The binder covers a patch of Xenopus laevis macrophage migration inhibitory factor made mostly of helices and loops, where aromatic and other nonpolar side chains lie among lysines and acidic residues. It is an antibody Fv, with heavy-chain and light-chain variable domains. All structures and binding effects here are computed from models, and none is measured.

Target sequence: PVFTIRTNVCRDSVPDTLLSDLTKQLAKATGKPAEYIAIHIVPDQIMSFGDSTDPCAVCSLCSIGKIGGPQNKSYTKLLCDILTKQLNIPANRVYINYYDLNAANVGWNGSTFA

Starting design: VH: EVQLVQSGAEVKKPGSSVKVSCKASGYTSKYYLIHWVRQAPGQGLEWIGEIDVFFVKTKYNQKFKDRATLTVDKSTSTAYMELSSLRSEDTAVYYCAREPIFDDVSGMDVWGQGTLVTVSS VL: DIQMTQSPSSVSASVGDRVTITCKASQSVLLNLAWYQQKPGKSPKLLIYKAGTLFSGVPSRFSDSGSGTDFTLTISSLQPEDFATYFCQQIFYDPLTFGGGTKVEIK

Modelled complex:
């Protein structure tokens, strides 16, 4: 799985431990080993949400499987709590887009997962 | 179709070791976990540990960490569980089971037929 | 370790009956619960995973509900082939743990 956070929060406000915390929590929530998880945090962005430049985030979670209605609700709760606690972004100013990928469409280590 | 075929039944004396094999065949992905689970006669299921067959990375139930060793031979698609310092309470059927990594399924979707290990003097 | 408490330990039911089995986790496992069926002398078979997702090939008379700590497995109309022991398993915390099992007897 790949989790990406795009936010207008300053780089200096991103805790040093956030990458490892996200990896651990997503490994647990998706059931995938941490070795298969990539995290990408993109701070300092020009963004608005609801015509406001208050702290916000636009995120994505890409995964081969483990994407679905009930699971996505659980992920959203987990990830919004982390963003609120560690980045001070209110949950109502976060969008998370979920993408269920085909193994043939994910490249790694010189090949695909197909 | 994916199958897990385990080695045959074993009778062991207390204090010895047993090594059970689990050969995988018929699968389309090389990215999966092999879990080891045992079931004593008339009892429930107990998780021993797991091995990621690609990275060869293990996790153990703390109860077994000093006696159990999980390995894999990638060239033969065969996983192994070795349990040392056997006692009579280790008498059980030992199962290997697969959990896919790049699939929607969460859980042990394919099980071996089981290997009875009897520990008696 | 997360304790998984199943009840009842056994149930006798007639063909066509609705059978409900409960599973309680000592801590929240969110949706991370699986159900297995085991017939005598056979290895377990996966029935349901992620608390509500029916595994391929499993008849629609099987369903589950719940999240967090309290889960149920329901067989809506018991069939003769459903005679077996049923186990829940949490797949959220290490070590992975199973419930004690529920034996369903057809009478």
């Amino acid at each position: 799985p790949v989790f990406t956070i795009r936010t207008n929060v300053c780089r200096d406000s991103v805790p040093d431990t956030l990458l490892s915390d996200l990896t651990k929590q997503l490994a647990k929530a998706t059931g995938k080993p941490a070795e298969y998880i990539a995290i990408h945090i993109v701070p300092d962005q020009i963004m608005s949400f609801g015509d406001s430049t208050d702290p916000c985030a636009v995120c994505s979670l890409c995964s081969i499987g483990k994407i679905g209605g009930p699971q996505n609700k659980s992920y959203t709760k987990l990830l919004c709590d982390i963003l609120t606690k560690q980045l001070n972004i209110p949950a109502n100013r976060v969008y998370i887009n979920y993408y269920d990928l085909n193994a043939a469409n994910v490249g790694w280590n010189g090949s695909t997962f197909a | 179709e994916v199958q897990l075929v385990q080695s045959g039944a074993e009778v062991k004396k207390p204090g010895s070791s047993v090594k059970v094999s689990c050969k995988a065949s018929g699968y389309t992905s090389k990215y999966y976990l092999i879990h080891w689970v045992r079931q004593a006669p008339g009892q429930g299921l107990e998780w021993i540990g797991e091995i990621d067959v690609f990275f060869v990375k293990t996790k153990y139930n703390q109860k077994f960490k000093d006696r159990a060793t999980l390995t894999v031979d990638k060239s033969t698609s065969t996983a192994y569980m070795e349990l040392s310092s056997l006692r009579s309470e280790d008498t059980a059927v030992y199962y290997c089971a697969r959990e896919p990594i790049f699939d929607d399924v969460s859980g042990m979707d394919v099980w071996g037929q089981g290997t009875l290990v009897t520990v008696s003097s | 370790d997360i304790q998984m408490t199943q009840s009842p330990s056994s149930v006798s039911a007639s063909v066509g009956d609705r059978v409900t089995i409960t599973c309680k986790a000592s801590q929240s496992v969110l949706l991370n619960l699986a159900w297995y069926q085991q017939k005598p002398g056979k290895s377990p078979k996966l029935l349901i995973y992620k608390a509500g997702t029916l595994f391929s090939g499993v008849p629609s008379r099987f369903s589950d509900s719940g999240s967090g700590t309290d889960f149920t497995l329901t067989i809506s109309s018991l069939q003769p082939e459903d005679f077996a022991t049923y186990f829940c398993q949490q797949i959220f915390y290490d070590p992975l743990t199973f419930g004690g099992g529920t034996k369903v007897e057809i009478k």

Numbering is sequential along each chain and follows no antibody convention. Each variant is made from, and compared with, the parent sequence, meaning the best design so far.

Q: What happens with L to Y at heavy-chain position 33 and F to Y at light-chain position 92?

A: The pair is predicted to diminish binding. In CDR-H1, Y33 rests against target P33, which the leucine only grazes, while either ring at position 92 in CDR-L3 meets target K28. However, heavy-chain D52 loses its hydrogen bond and packing with target Y36, which may outweigh the gains.

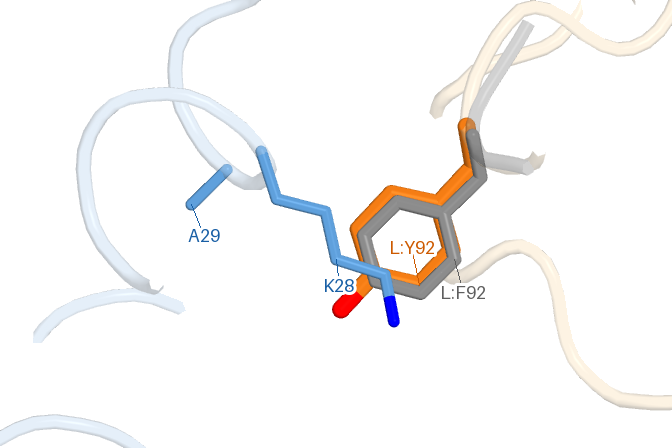
F to Y at light-chain position 92 near target K28 and A29, with the old side chain gray, the new one orange and target residues blue. Each close-up shows one of several predicted models, with close polar atoms joined by dashes; some don't hold up in repeat predictions, and the text doesn't count them.

Q: How about Y to V at heavy-chain position 31 with S to W at heavy-chain position 106?

A: The calculation disfavors this variant. In the parent sequence, Y31 lies against target W108 and F113, and S106 in CDR-H3 hydrogen-bonds to target K66. The variant cannot be placed reliably, so lost aromatic packing and crowding by tryptophan are only possible explanations.

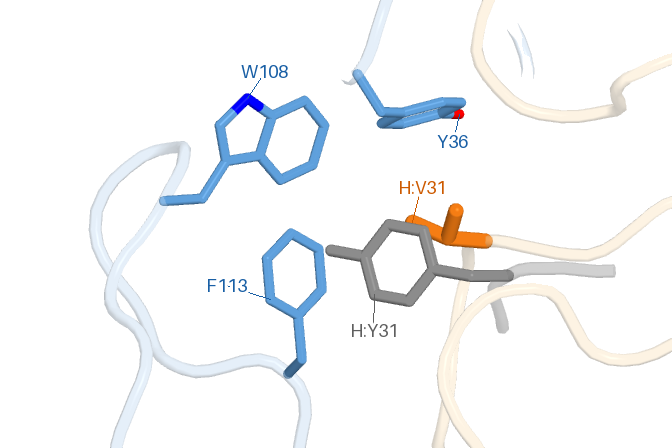
Y to V at heavy-chain position 31, with target Y36, W108 and F113.

Q: What follows from I to V at position 101 and F to Y at position 102, both in heavy-chain CDR-H3?

A: The predicted effect is strongly negative. The original I101 contacts target P33 and Y36, and F102 sits against target Y36, I64 and F113. No dependable structure emerges for the variant, but this largely nonpolar surface may suit neither a shorter side chain nor an added hydroxyl.

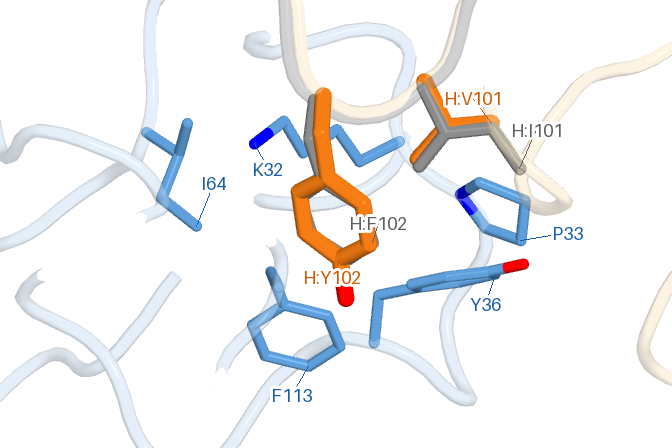
Heavy-chain I to V at position 101 and F to Y at position 102, with target P33, Y36, I64 and F113.

Q: How does F to Y at heavy-chain position 55 fare alongside N to P at light-chain position 32?

A: The modelled interface deteriorates slightly. In CDR-H2, Y55 keeps target E35 and Y36 but loses W108, and P32 in CDR-L1 gives up a faint contact with target A29. Heavy-chain D103, V105 and S106 also lose their hydrogen bonds to target K66, a plausible cost that cannot be assigned to either replacement.

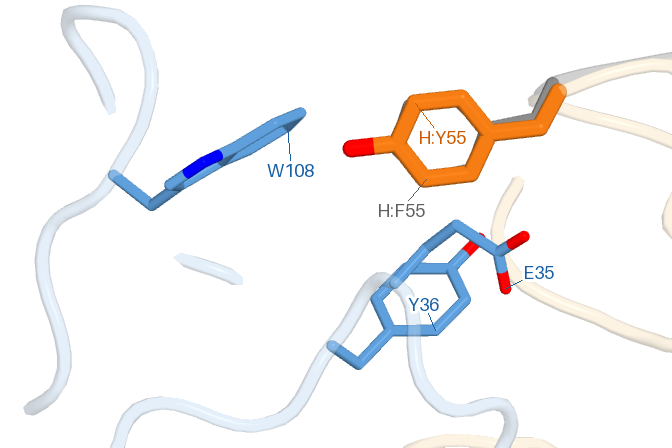
F to Y at heavy-chain position 55, with target E35, Y36 and W108.

Q: What do the heavy-chain replacements F to L at position 54 and I to L at position 101 do?

A: They are slightly disfavored by the calculation. L54 in CDR-H2 still meets target W108, while L101 retains target P33 and Y36 and adds a backbone hydrogen bond to target K32. Heavy-chain Y31 loses contact with target W108, so poorer coverage of that tryptophan may be responsible.

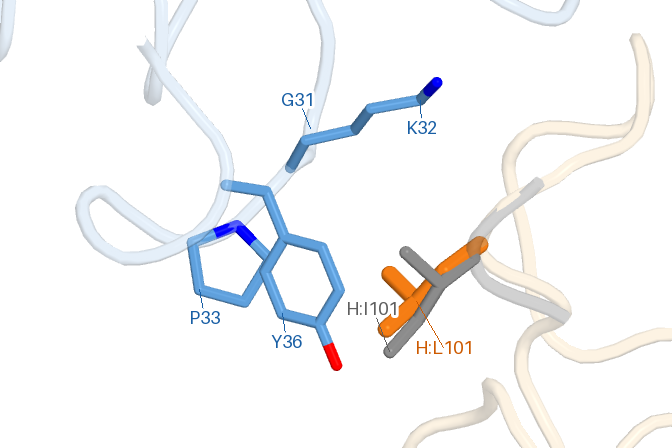
I to L at heavy-chain position 101, with target K32, P33 and Y36.

Q: What about F to L at heavy-chain position 55?

A: This replacement is predicted to boost binding and enters the parent sequence. Leucine touches target E35, Y36 and W108, just as phenylalanine does. An aromatic ring seems unnecessary here, though the unchanged contacts do not explain the gain.

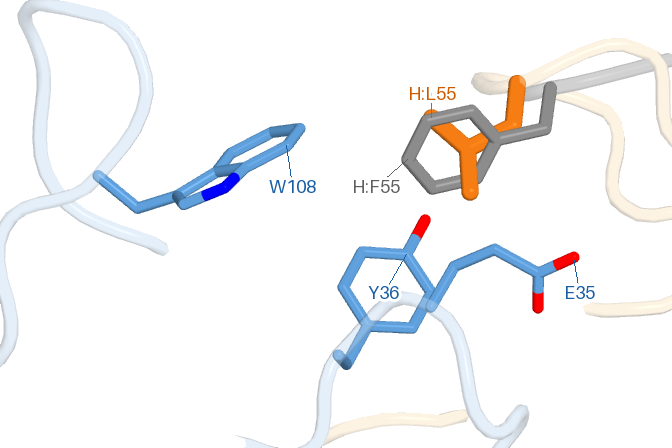
F to L at heavy-chain position 55, with target E35, Y36 and W108.

Q: What is the effect of D to W at heavy-chain position 104?

A: Predicted binding diminishes sharply. D104 in CDR-H3 hydrogen-bonds to the backbone of target K66, whereas the variant has no trustworthy placement. Tryptophan cannot accept a hydrogen bond as aspartate does, and it may be too bulky to fit beside this target loop.

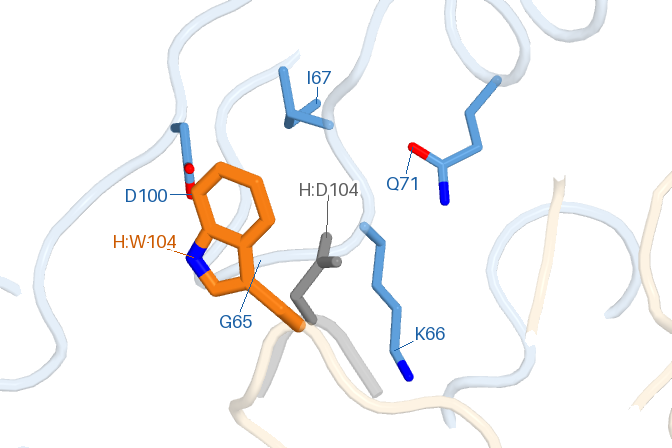
D to W at heavy-chain position 104, with target G65, K66, I67 and D100.

Q: What comes of F to Y at heavy-chain position 102 with K to L at light-chain position 50?

A: The calculation strongly disfavors the pair. In the parent sequence, F102 nestles against target Y36, I64 and F113, while K50 in CDR-L2 touches target Q71 and hydrogen-bonds to the backbone of target A29. Leucine's side chain cannot supply that bond, and the variant's arrangement is uncertain. Both variants carrying Y102 fare very poorly, which casts suspicion on its hydroxyl without isolating it.

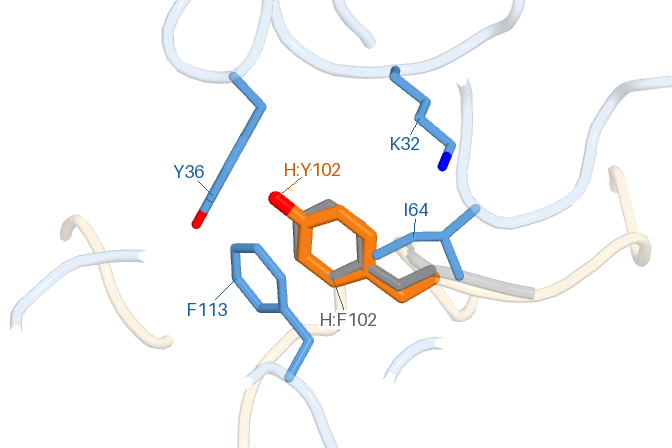
F to Y at heavy-chain position 102, with target K32, Y36, I64 and F113.

Q: How about D to S at heavy-chain position 103 with F to Y at light-chain position 92?

A: The modelled interface improves, and both replacements carry forward. S103 preserves the hydrogen bond from its backbone to target K66. Y92 stays against target K28 but lacks the phenylalanine's contact with target A29. These contacts do not account for the improvement, and neither replacement can take sole credit.

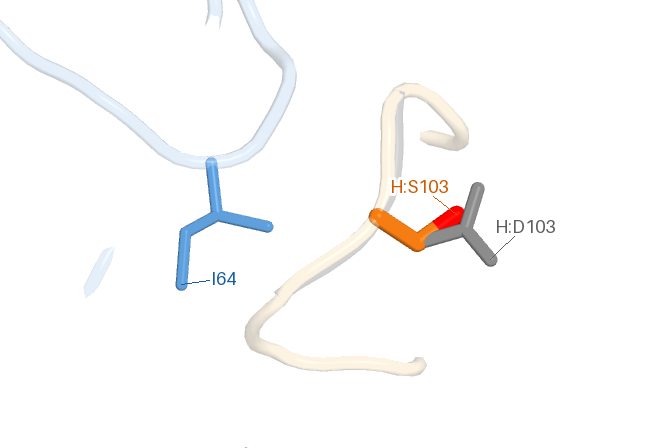
D to S at heavy-chain position 103, with target I64.

Q: What happens with the heavy-chain replacements Y to F at position 31 and D to K at position 104?

A: The predicted effect is slightly negative. F31 covers target W108 and F113 as tyrosine does. K104 trades the hydrogen bond to the backbone of target K66 for a salt bridge with target D100. That new attraction may partly offset the lost bond, an option tryptophan lacks.

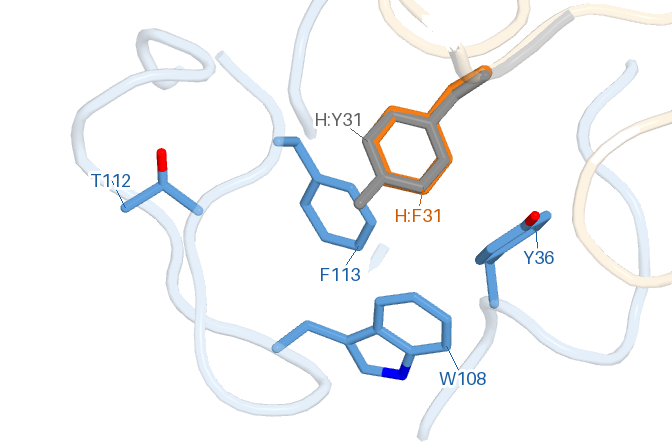
Y to F at heavy-chain position 31, with target Y36, W108 and F113.

Q: How do L to I at heavy-chain position 55 and F to L at heavy-chain position 102 fare?

A: The modelled interface deteriorates greatly. I55 keeps the contacts with target E35 and Y36. L102 retains target I64 and F113 but exchanges Y36 for K32, and heavy-chain V105 loses its backbone hydrogen bond to target K66. Leucine may be unable to span the surface that a phenyl ring covers, although I55 could also contribute.

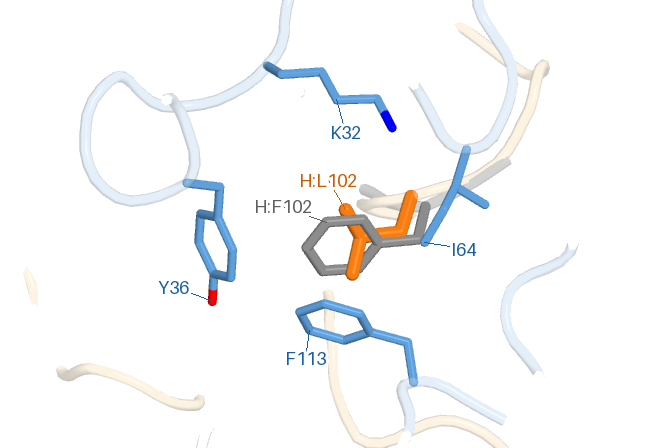
F to L at heavy-chain position 102, with target K32, Y36, I64 and F113.

Q: What follows from A to G at position 51 and F to H at position 55, both in light-chain CDR-L2?

A: The predicted effect is positive, and this variant becomes the parent sequence. A51 rests on target P70, which glycine only brushes, and neither residue at position 55 contacts the target consistently. The contacts leave this gain unexplained.

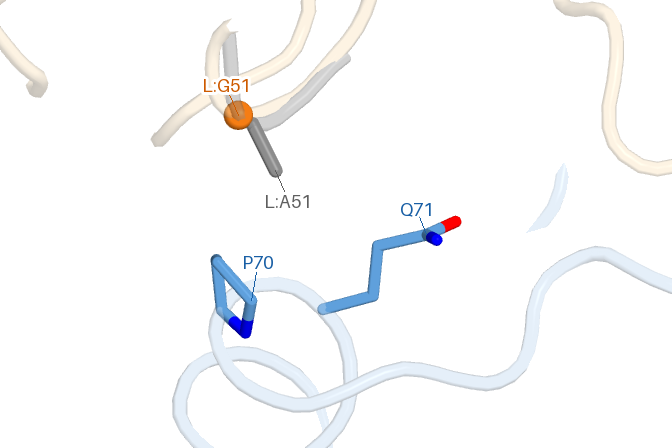
A to G at light-chain position 51, with target P70 and Q71.

Q: What about the heavy-chain replacements F to I at position 102 and S to Q at position 103?

A: Together they are predicted to diminish binding severely. I102 holds on to target F113 but loses Y36 and I64. Q103 only skims target K66, without the former backbone hydrogen bond, and the salt bridge between heavy-chain K57 and target E35 disappears. The lost packing again suggests that phenylalanine's broad, flat shape matters.

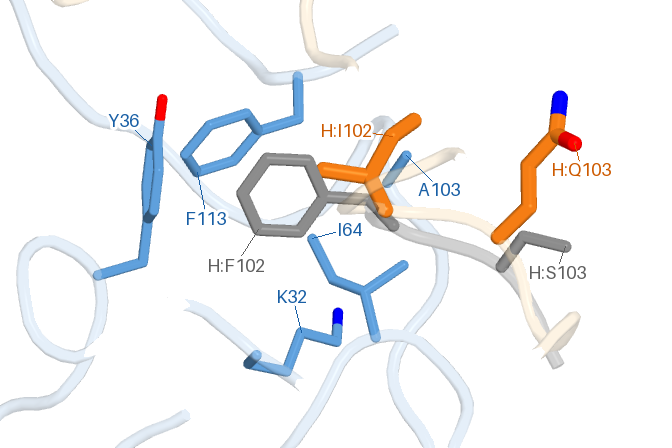
Heavy-chain F to I at position 102 and S to Q at position 103, with target K32, Y36, I64 and F113.

Q: What do the light-chain replacements L to D at position 31 and G to A at position 51 do?

A: They are disfavored by the calculation. L31 in CDR-L1 lies against target P70 and S74, whereas aspartate makes only glancing contact with these and Q71. The restored A51 finds no lasting partner. Hydrogen bonds from heavy-chain S103 to target K66 and from light-chain K50 to target A29 also vanish. A short, charged side chain probably suits the proline's nonpolar ring less well than leucine does.

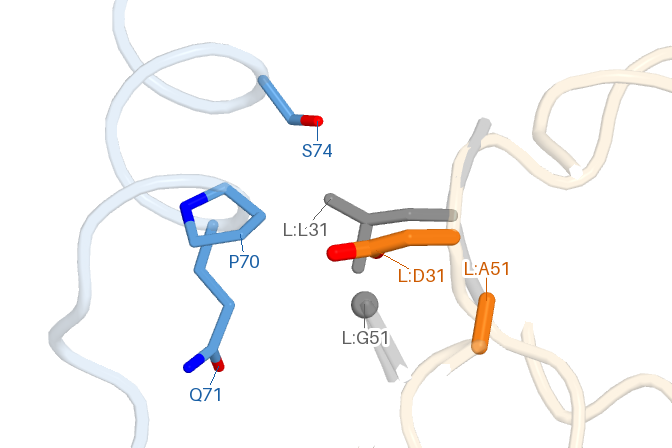
Light-chain L to D at position 31 and G to A at position 51, with target P70, Q71 and S74.

Q: What is the effect of S to G at heavy-chain position 103?

A: The modelled interface deteriorates. Glycine keeps the backbone hydrogen bond to target K66 and adds another to the backbone of target I64. However, heavy-chain I101 loses contact with target P33, and heavy-chain S106 no longer bonds to target K66. Glycine's flexibility may let CDR-H3 shift at its neighbors' expense.

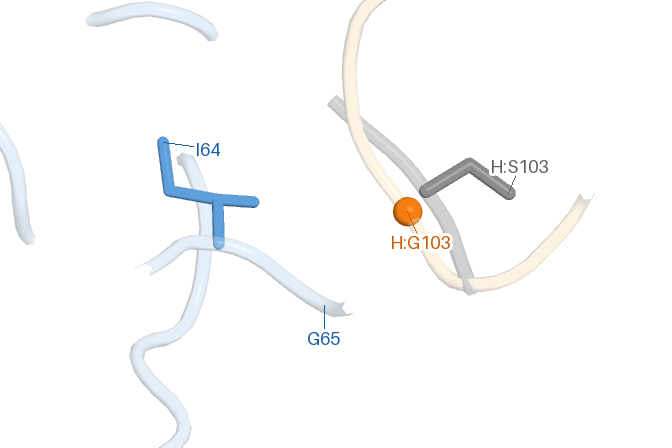
S to G at heavy-chain position 103, with target I64 and G65.

The best design overall combines heavy-chain F to L at position 55 and D to S at position 103 with light-chain A to G at position 51, F to H at position 55 and F to Y at position 92. The calculation favors it over the start by a wide margin, with moderate confidence in its modelled interface.

Final design: VH: EVQLVQSGAEVKKPGSSVKVSCKASGYTSKYYLIHWVRQAPGQGLEWIGEIDVFLVKTKYNQKFKDRATLTVDKSTSTAYMELSSLRSEDTAVYYCAREPIFSDVSGMDVWGQGTLVTVSS VL: DIQMTQSPSSVSASVGDRVTITCKASQSVLLNLAWYQQKPGKSPKLLIYKGGTLHSGVPSRFSDSGSGTDFTLTISSLQPEDFATYFCQQIYYDPLTFGGGTKVEIK

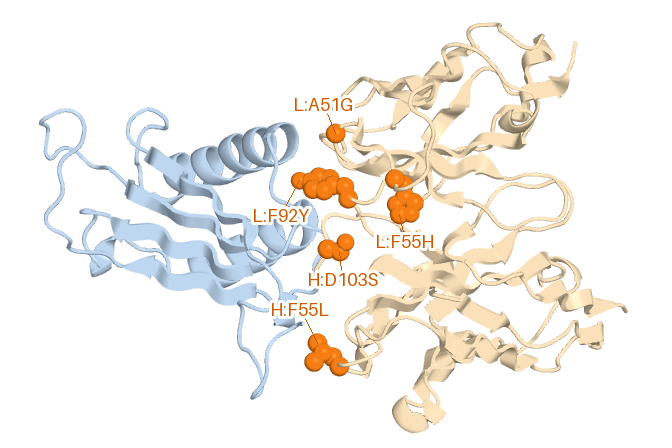
The whole final complex, with the target pale blue, the binder pale orange and side chains that differ from the start as orange spheres.

Against this target, the predictions favor nonpolar coverage of P33, Y36, I64, W108 and F113. Heavy-chain F102 appears central: every variant with tyrosine, leucine or isoleucine there fares far worse, although each carries a second replacement. Around it, the favored heavy-chain pattern has aromatic rings at positions 31 and 54, isoleucine at 101 and leucine at 55, the only improvement tested alone.

The favored polar contacts join heavy-chain D52 to target Y36, heavy-chain K57 to target E35, and heavy-chain residues 103 to 106 to target K66, with small polar side chains at 103, 104 and 106. On the light-chain side, the preferred design places nonpolar L31 against target P70, K50 as a hydrogen-bond donor to the backbone of target A29 and T30, and aromatic Y92 and Y93 against target K28.

The predictions argue against tryptophan at heavy-chain position 104 and glycine at 103 and, less directly, against bulk at heavy-chain position 106 or an acidic residue at light-chain position 31. They also caution against gaining a new contact at the cost of established ones around target Y36 and K66.